The starting design was an antibody Fv directed against a DUF3006 domain-containing protein.

Target sequence: MKIKATIDRFEGYYAVLLVGEEEGIVDWPKNMLPSEAKEGEIITISMSIDKNETQRRRKRVEGLLDKLKNKNQG

Starting design: VH: EVQLVQSGAEVKKPGSSVKVSCKASGYTFTDYYLSWVRQAPGQGLEWMGEISPERDEAYYAQKFQGRVTITADESTSTAYMELSSLRSEDTAVYYCARFSVPPTEGQYWGQGTLVTVSS VL: NFMLTQPHSVSESPGKTVTISCTRSSGNIRYYGVQWYQQRPGSAPTTVIYRSNNRASGVPDRFSGSIDSSSNSASLTISGLKTEDEADYYCQSYDSSLRAWVFGGGTKLTVL

In silico complex, binder last:
């Protein structure tokens, strides 16, 4: 999924982004932008679900719950 | 603590200009936009424009385009608003203010500067 | 380009609760938020609420802000109303298309 955003201004630790066609305001940490980013520029934000990391974390949580169940019964 | 301290009251004749100063302290002056707002007697608040001190670039409300000039001096952490071709309708209290879009940055006002335009 | 609409005046008795509304004519108010300022006669405005529901430092917790997305409006609510709360109240929001700040027309609160 790709969304365009305008860098409206920098204020303190944040960039103010105008996101999507509705231009909703999002406060984005300046240090999470490319270092060359400037006010007035348009960026493309690309997003995807990380299914592998999601599954790895689910398995880790399941393992911790199994350990807690055995500990409570032991 | 953020503070915005403005220059004193002024009495001006129609057709002249006024320049009001706003000295900022308690934050990094170049990191934030600074706005000017006016309020005529008995009236509401009216945004005039703003400046980015870092970029030295000002933006103006359409109503004031061509008559107002907003500037900033980084070395003194001071912003200025100059309004030209004064008319009696320009009699107002003029405020500088730091309006921030991110919620954690807060909103701050100067004490106001009364400008009276009379013949 | 939008307008912020406030009632011209509201009144209520001490100890009661008053709500001042601020309706944004276009653009989703939840995305842009609203600031609230209090102004007593002869004084500079002071910040009461920023970004819709955050109280400024030193503001009593009887002041609160909220958003109603269905009516595209913000509200300033003052509970336990005191005579010292009598003032003008202004809402403000950002116009991203013009890179400009917009104020509502103001609401005179009278405490009877």
């Amino acid at each position: 999924m790709k969304i365009k955003a305008t860098i409206d201004r920098f204020e303190g630790y944040y960039a103010v982004l105008l996101v999507g066609e509705e231009e909703g305001i999002v406060d984005w940490p300046k240090n999470m932008l490319p270092s060359e980013a400037k006010e007035g520029e348009i960026i493309t934000i690309s997003m995807s679900i990380d299914k592998n990391e999601t599954q790895r974390r689910r398995k880790r949580v399941e393992g911790l719950l199994d350990k807690l169940k055995n500990k409570n019964q032991g | 603590e953020v503070q915005l301290v403005q220059s004193g009251a002024e009495v001006k004749k129609p057709g002249s200009s006024v320049k009001v100063s706003c000295k900022a302290s308690g934050y990094t002056f170049t990191d934030y936009y600074l706005s000017w707002v006016r309020q005529a007697p008995g009236q509401g608040l009216e945004w005039m424009g703003e400046i980015s001190p870092e970029r030295d670039e000002a933006y103006y409300a359409q109503k004031f385009q061509g008559r107002v000039t907003i500037t900033a001096d980084e070395s003194t952490s001071t912003a200025y608003m100059e309004l030209s071709s004064l008319r009696s309708e320009d009699t107002a209290v003029y405020y500088c203010a730091r309006f921030s879009v991110p919620p954690t940055e807060g909103q701050y006002w100067g004490q106001g500067t009364l400008v009276t335009v009379s013949s | 380009n939008f307008m912020l609409t406030q009632p011209h005046s509201v009144s209520e008795s001490p100890g009661k609760t008053v709500t001042i509304s601020c309706t944004r004519s276009s653009g989703n108010i939840r995305y842009y938020g609203v600031q609230w300022y209090q102004q007593r006669p002869g004084s500079a405005p002071t910040t009461v609420i920023y970004r819709s529901n955050n109280r400024a430092s030193g503001v009593p917790d009887r002041f609160s802000g909220s958003i109603d997305s269905s009516s595209n409006s913000a509200s300033l609510t003052i509970s336990g109303l005191k005579t010292e709360d009598e003032a003008d109240y202004y809402c403000q929001s950002y116009d991203s298309s013009l890179r400009a700040w917009v104020f509502g027309g103001g609401t005179k609160l009278t405490v009877l």

All structures and effects on binding are a model's predictions, presumably reasonable but not measured. Residues are numbered sequentially along each chain, not by an antibody scheme.

The Fv sat on a largely acidic face of the target's strands and adjoining loops. Heavy-chain Y33 and E50 and light-chain Y94 surrounded target R9, while heavy-chain V101 and P102 in CDR-H3 lay over target E11, Y14, V16 and I25. Light-chain Y31 and Y32 covered target E22 to I25. Heavy-chain R55, light-chain R51 and light-chain R99 formed salt bridges with target E39, D27 and D8, respectively.

## Variant 1: CDR-H3, L1 and L2

Heavy-chain S100D with light-chain Y31V and R51K made the design less likely to bind, by the model. In the parent, the best design so far, the serine grazed target E11, the tyrosine lay against target E22 and G24, and the arginine paired with target D27. The variant could not be placed reliably, so lost aromatic surface and repulsion from E11 were only possible causes. The parent was kept.

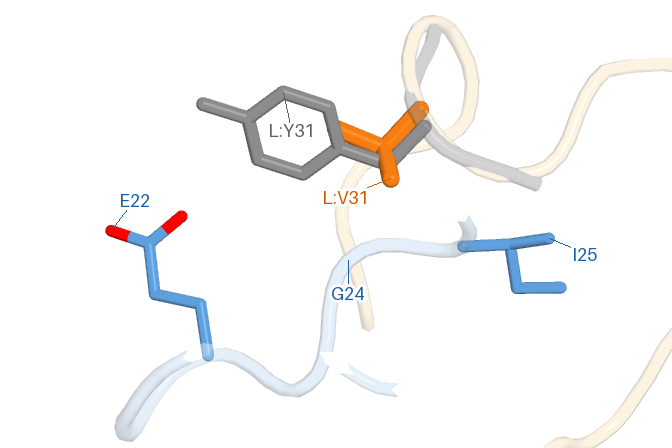
Light-chain Y31V overlaid on the parent's pose, with the old side chain gray, the new one orange, and target E22, G24 and I25 blue. These views use one predicted model apiece and draw its polar contacts as dashes; some don't hold up in repeat predictions, and the text doesn't count them.

## Variant 2: CDR-H1, L2 and L3

Combining heavy-chain Y33R with light-chain A56S and Y94W was predicted to be severely damaging. Both tyrosines had rested against target R9, with heavy-chain Y33 hydrogen-bonding to target E39 and light-chain Y94 to target D8 and R9. The alanine had no lasting contact. Disruption around R9 was plausible, but no dependable pose emerged and no swap could be singled out.

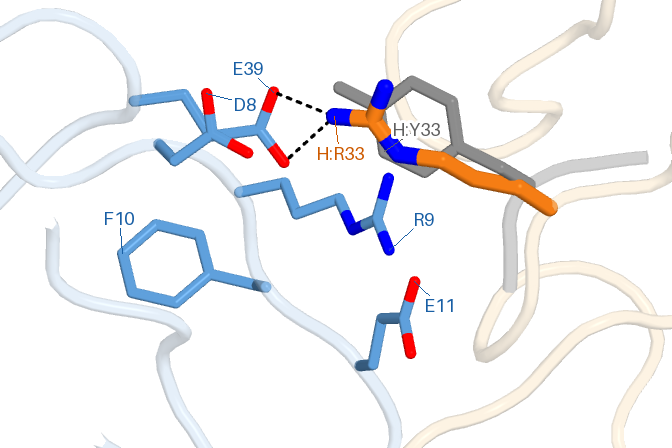
Heavy-chain Y33R beside target R9, E11 and E39.

## Variant 3: CDR-H3 and L3

With heavy-chain V101L and light-chain S96P and W101F, the modelled interface improved. The leucine kept valine's backbone hydrogen bond to target E11 and its contact with V16, but leaned on R9 instead of I25. Heavy-chain Y33 also gained packing and a backbone hydrogen bond with target E11. Light-chain P96 still touched target L18, and light-chain F101, like the tryptophan, hardly reached R9.

The longer leucine may have fitted the strand surface better, and proline may have stiffened CDR-L3, but their effects were not separated. All three swaps were carried forward.

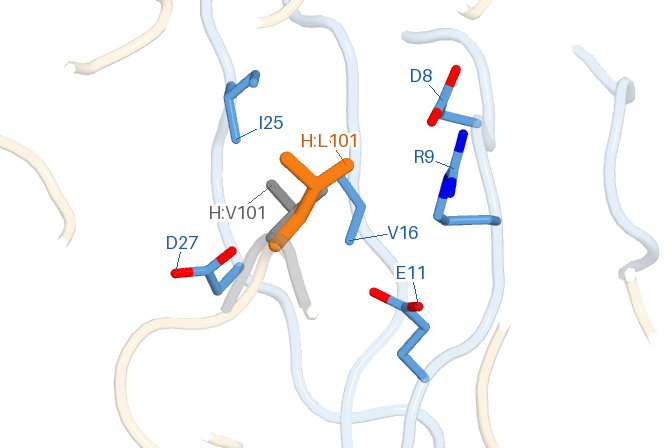
Heavy-chain V101L among target R9, E11, V16 and I25.

## Variant 4: CDR-L1

Light-chain N28R was predicted to be neutral and was not retained. The asparagine had no persistent contact, whereas the arginine formed a salt bridge with target E22. A charge pair at the rim may gain little over leaving both side chains in water.

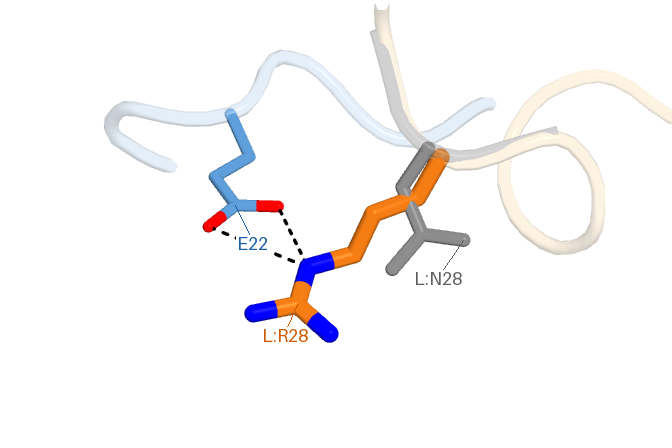
Light-chain N28R near target E22.

## Variant 5: CDR-H1

Heavy-chain Y33D alone caused the modelled interface to deteriorate sharply. The tyrosine had packed against target R9, E11 and E39 and hydrogen-bonded to E39. The variant had no trustworthy pose, but aspartate presumably gave up that packing while bringing negative charge near the glutamates.

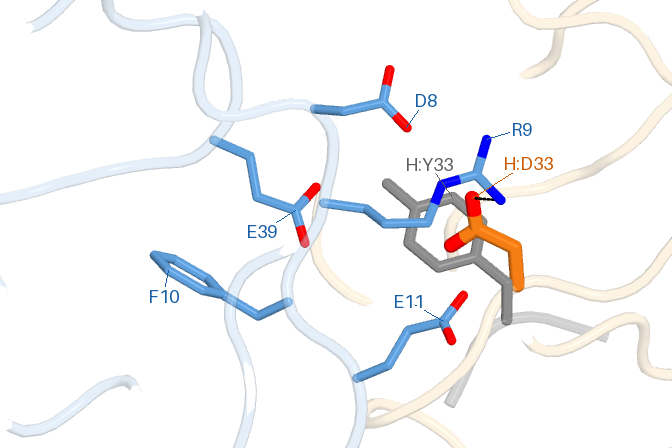
Heavy-chain Y33D with target R9, E11 and E39.

## Variant 6: CDR-H1, H3 and L1

Heavy-chain D31Y and L101Q, together with light-chain Y31R, were predicted to be deleterious. The new tyrosine added packing on target G12 and Y13, and the arginine gained a salt bridge to target E22 but lost contact with G24. The glutamine only brushed target E11 and D27, giving up leucine's packing on R9 and V16 and its backbone bond to E11. That central loss may have outweighed the peripheral gains.

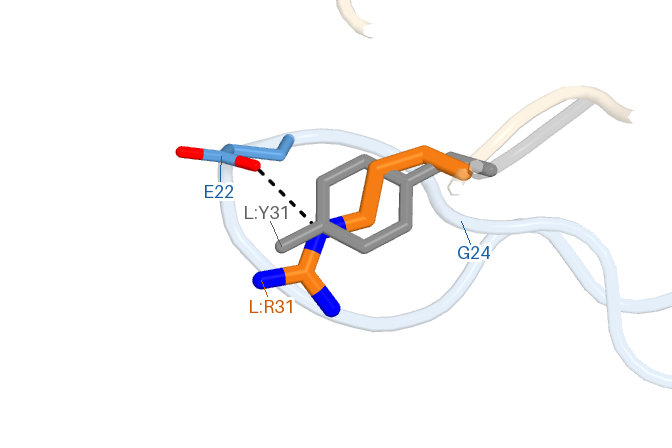
Light-chain Y31R beside target E22 and G24.

## Variant 7: CDR-H1

Heavy-chain Y33N left the design far less likely to bind, by the model, and yielded no reliable pose. Because asparagine is uncharged, repulsion could not be the common explanation for this result and that of aspartate. Loss of the tyrosine's ring and its reach to target E39 fitted both.

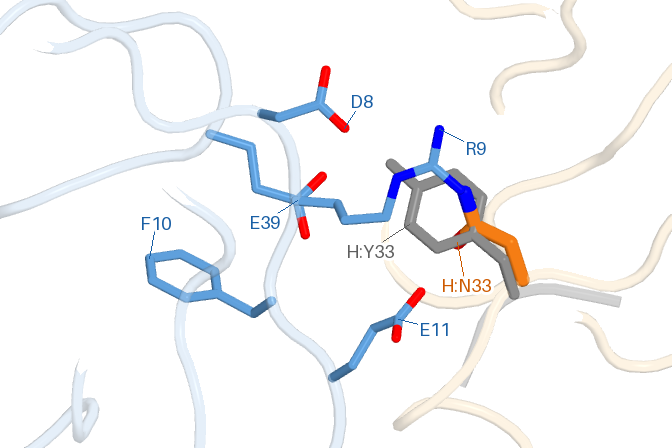
Heavy-chain Y33N near target R9, E11 and E39.

## Variant 8: CDR-H1 and L1

When heavy-chain D31R was combined with light-chain N28K and Y32W, the modelled interface deteriorated. The arginine preserved the backbone bond to target G12, and the lysine found no steady partner. The tryptophan stayed on target I25, added packing on E23, and hydrogen-bonded to the backbone of E23 instead of E22. These modest changes did not clearly explain the decline.

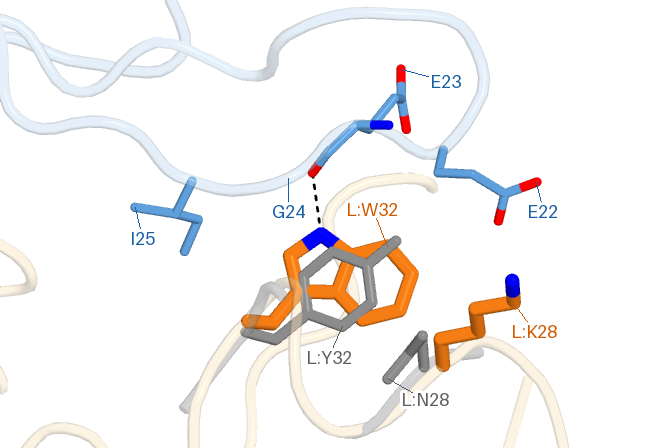
Light-chain Y32W and N28K with target E22, E23, G24 and I25.

## Variant 9: CDR-H1 and H2

The heavy-chain swaps Y32T, Y33R and R55H were predicted to be strongly deleterious. Threonine lost most of the packing on target E11 and G12, and histidine lost the salt bridge to target E39. The new arginine paired with E39 instead, but placed its positive charge beside target R9. Light-chain R99 also lost its hydrogen bond to the target D8 backbone. Thinner packing and repulsion probably both contributed.

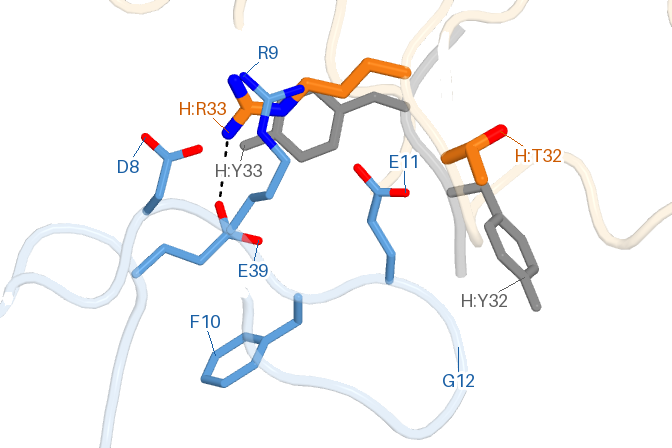
Heavy-chain Y33R and Y32T with target R9, E11, G12 and E39.

## Variant 10: CDR-L2

Light-chain R51H was predicted to be tolerated, with no gain, so the parent kept arginine. The salt bridge to target D27 disappeared, while heavy-chain P103 settled against that residue. Either the bridge contributed little or the new packing compensated for it.

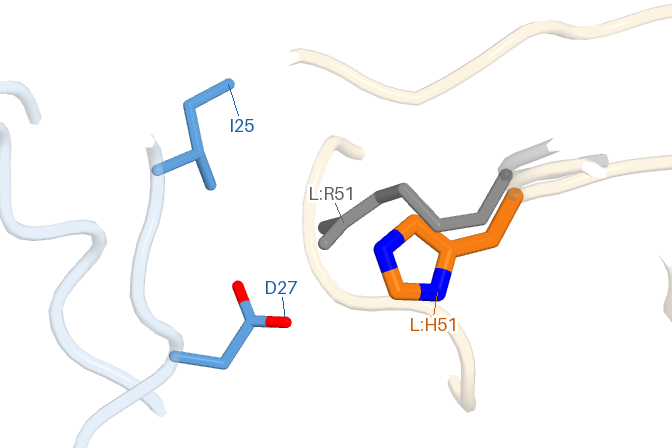
Light-chain R51H near target I25 and D27.

## Variant 11: CDR-L1

Light-chain Y32H was predicted to be beneficial and was carried forward. The parent's tyrosine lay on target I25 and hydrogen-bonded to the backbone of E22. Histidine kept these contacts and also bonded to the E23 backbone. Its smaller polar ring may have suited this stretch of main chain, although tyrosine had reached E23 in the starting design, so that bond was an incomplete explanation.

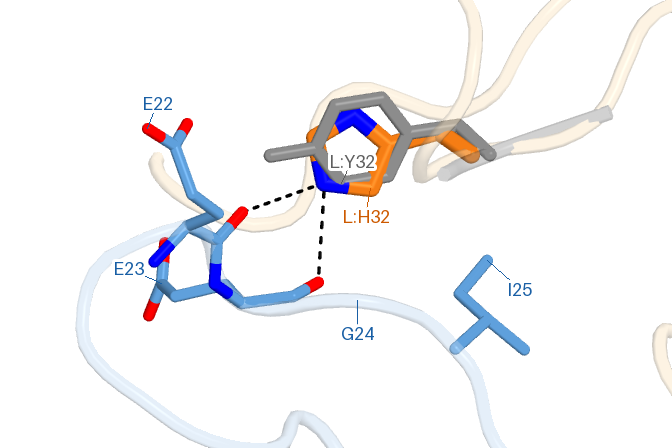
Light-chain Y32H beside target E22, E23 and I25.

## Variant 12: CDR-H3

Heavy-chain P102T left the design about as likely to bind, by the model, and was not adopted. Threonine added hydrogen bonds to target E11, stayed against Y14, and touched D27 instead of V16. Nearby, heavy-chain S100 gained a hydrogen bond to E11, while heavy-chain Y33 lost its hold on that residue. Gains and losses appeared to cancel.

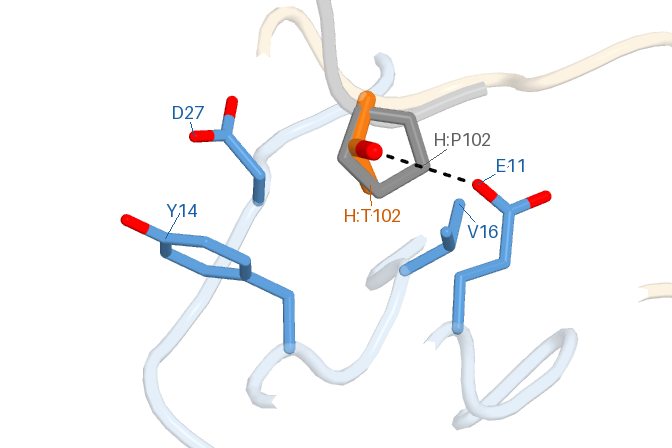
Heavy-chain P102T among target E11, Y14, V16 and D27.

## Variant 13: CDR-L3

Light-chain Y94R was predicted to be damaging. The tyrosine had both packed against and hydrogen-bonded to target D8 and R9. Arginine kept the contact with target I25 and formed a salt bridge with D8, but brought like charge close to R9. A neutral polar ring seemed better suited to these adjacent opposite charges.

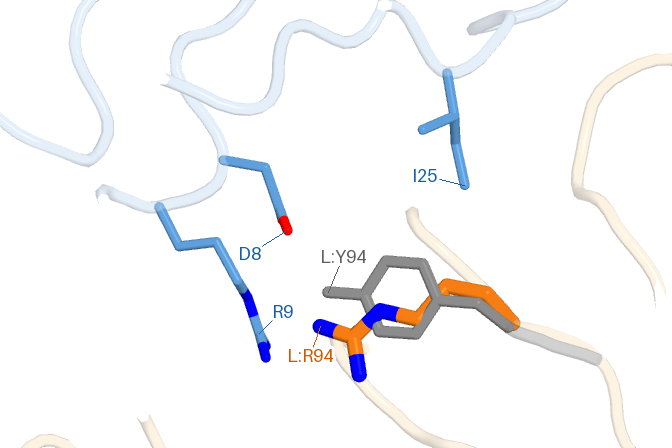
Light-chain Y94R with target D8, R9 and I25.

## Variant 14: CDR-H3

Heavy-chain E105D was predicted to be neutral, and the parent stood. The glutamate had rested on target Y14, whereas the shorter aspartate made no stable contact, suggesting that this interaction mattered little.

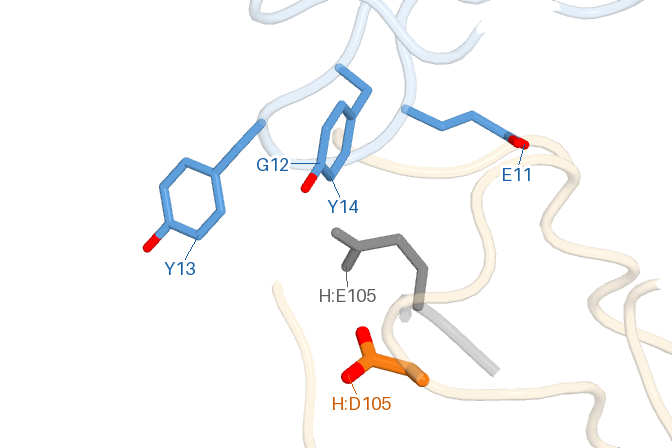
Heavy-chain E105D near target Y13 and Y14.

## Variant 15: CDR-H3

Heavy-chain P103K was predicted to be advantageous, and this variant became the parent. Proline had scarcely touched target D27, whereas lysine hydrogen-bonded to it through its own backbone. Heavy-chain T104 also came to rest on target Y14, although light-chain Y94 lost contact with I25. Proline lacks a backbone NH, so the gain may have come from supplying that donor or freeing the loop. No salt bridge from the lysine was seen.

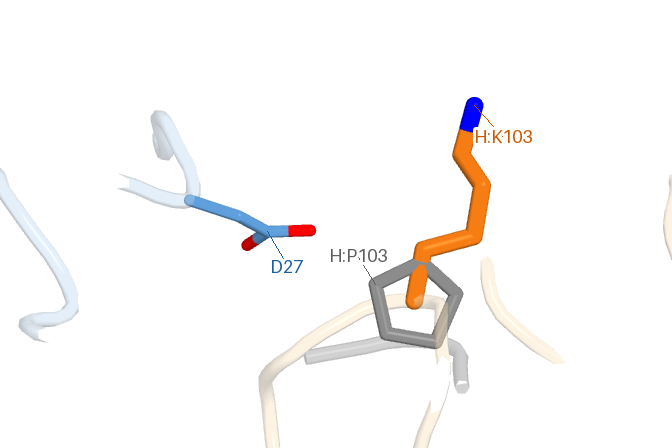
Heavy-chain P103K beside target D27.

## Variant 16: CDR-H1, H2 and L3

With heavy-chain Y33K and R55V and light-chain Y94F, the modelled interface deteriorated greatly. Lysine touched target R9 and paired with E39 but lost the contacts with E11, and valine no longer reached E39. Phenylalanine, lacking the hydroxyl, lost the hydrogen bonds to target D8 and R9. The new salt bridge apparently could not offset these losses, whose individual costs remained unknown.

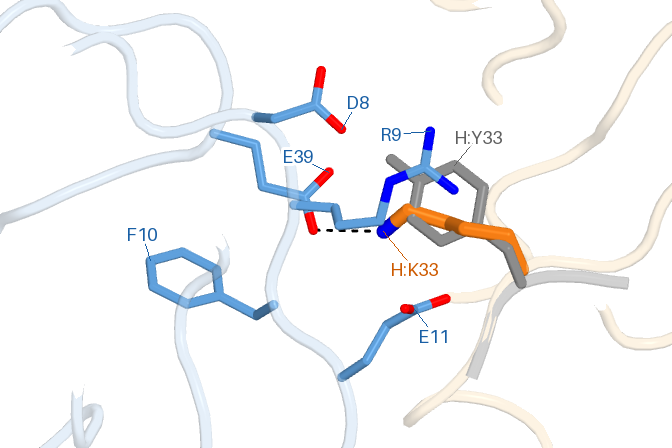
Heavy-chain Y33K with target R9, E11 and E39.

## The resulting design

Variant 15 was the best overall, carrying heavy-chain V101L and P103K and light-chain Y32H, S96P and W101F. By the model, it was far more likely to bind than the starting design, and its interface was predicted with moderate confidence.

Final design: VH: EVQLVQSGAEVKKPGSSVKVSCKASGYTFTDYYLSWVRQAPGQGLEWMGEISPERDEAYYAQKFQGRVTITADESTSTAYMELSSLRSEDTAVYYCARFSLPKTEGQYWGQGTLVTVSS VL: NFMLTQPHSVSESPGKTVTISCTRSSGNIRYHGVQWYQQRPGSAPTTVIYRSNNRASGVPDRFSGSIDSSSNSASLTISGLKTEDEADYYCQSYDPSLRAFVFGGGTKLTVL

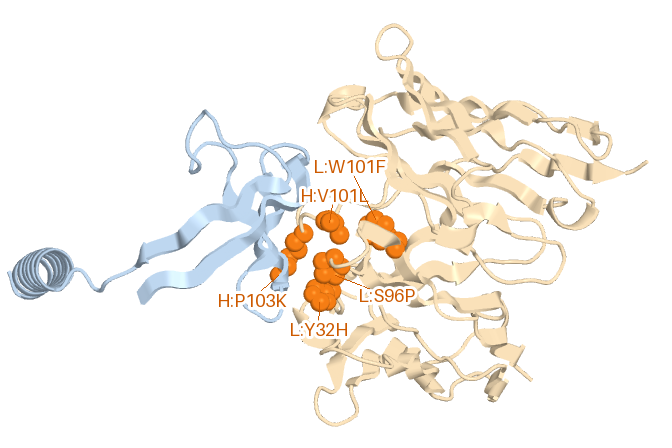
The whole final complex, with the target pale blue, the binder pale orange, and side chains that differ from the start as orange spheres.

## What the target wants from a binder

The predictions favored tyrosines at heavy-chain 33 and light-chain 94, combining ring packing with hydrogen bonds around target D8, R9, E11 and E39. Heavy-chain E50 and R55 supplied complementary charges there, although neither was tested alone. A compact histidine was favored at light-chain 32, against the backbone of target E22 and E23. At heavy-chain 103, lysine was preferred to proline, probably for the backbone donor it offered target D27. Hydrophobic leucine at heavy-chain 101 and aromatic tyrosine at light-chain 31 were supported only by combined swaps.

The predictions argued against short polar residues at heavy-chain 33, and against positive charge there or at light-chain 94, next to target R9. Although the surface was acidic, no variant that gave a swapped residue a new salt bridge improved on its parent. The model favored close packing and well-placed hydrogen bonds over additional charge pairs.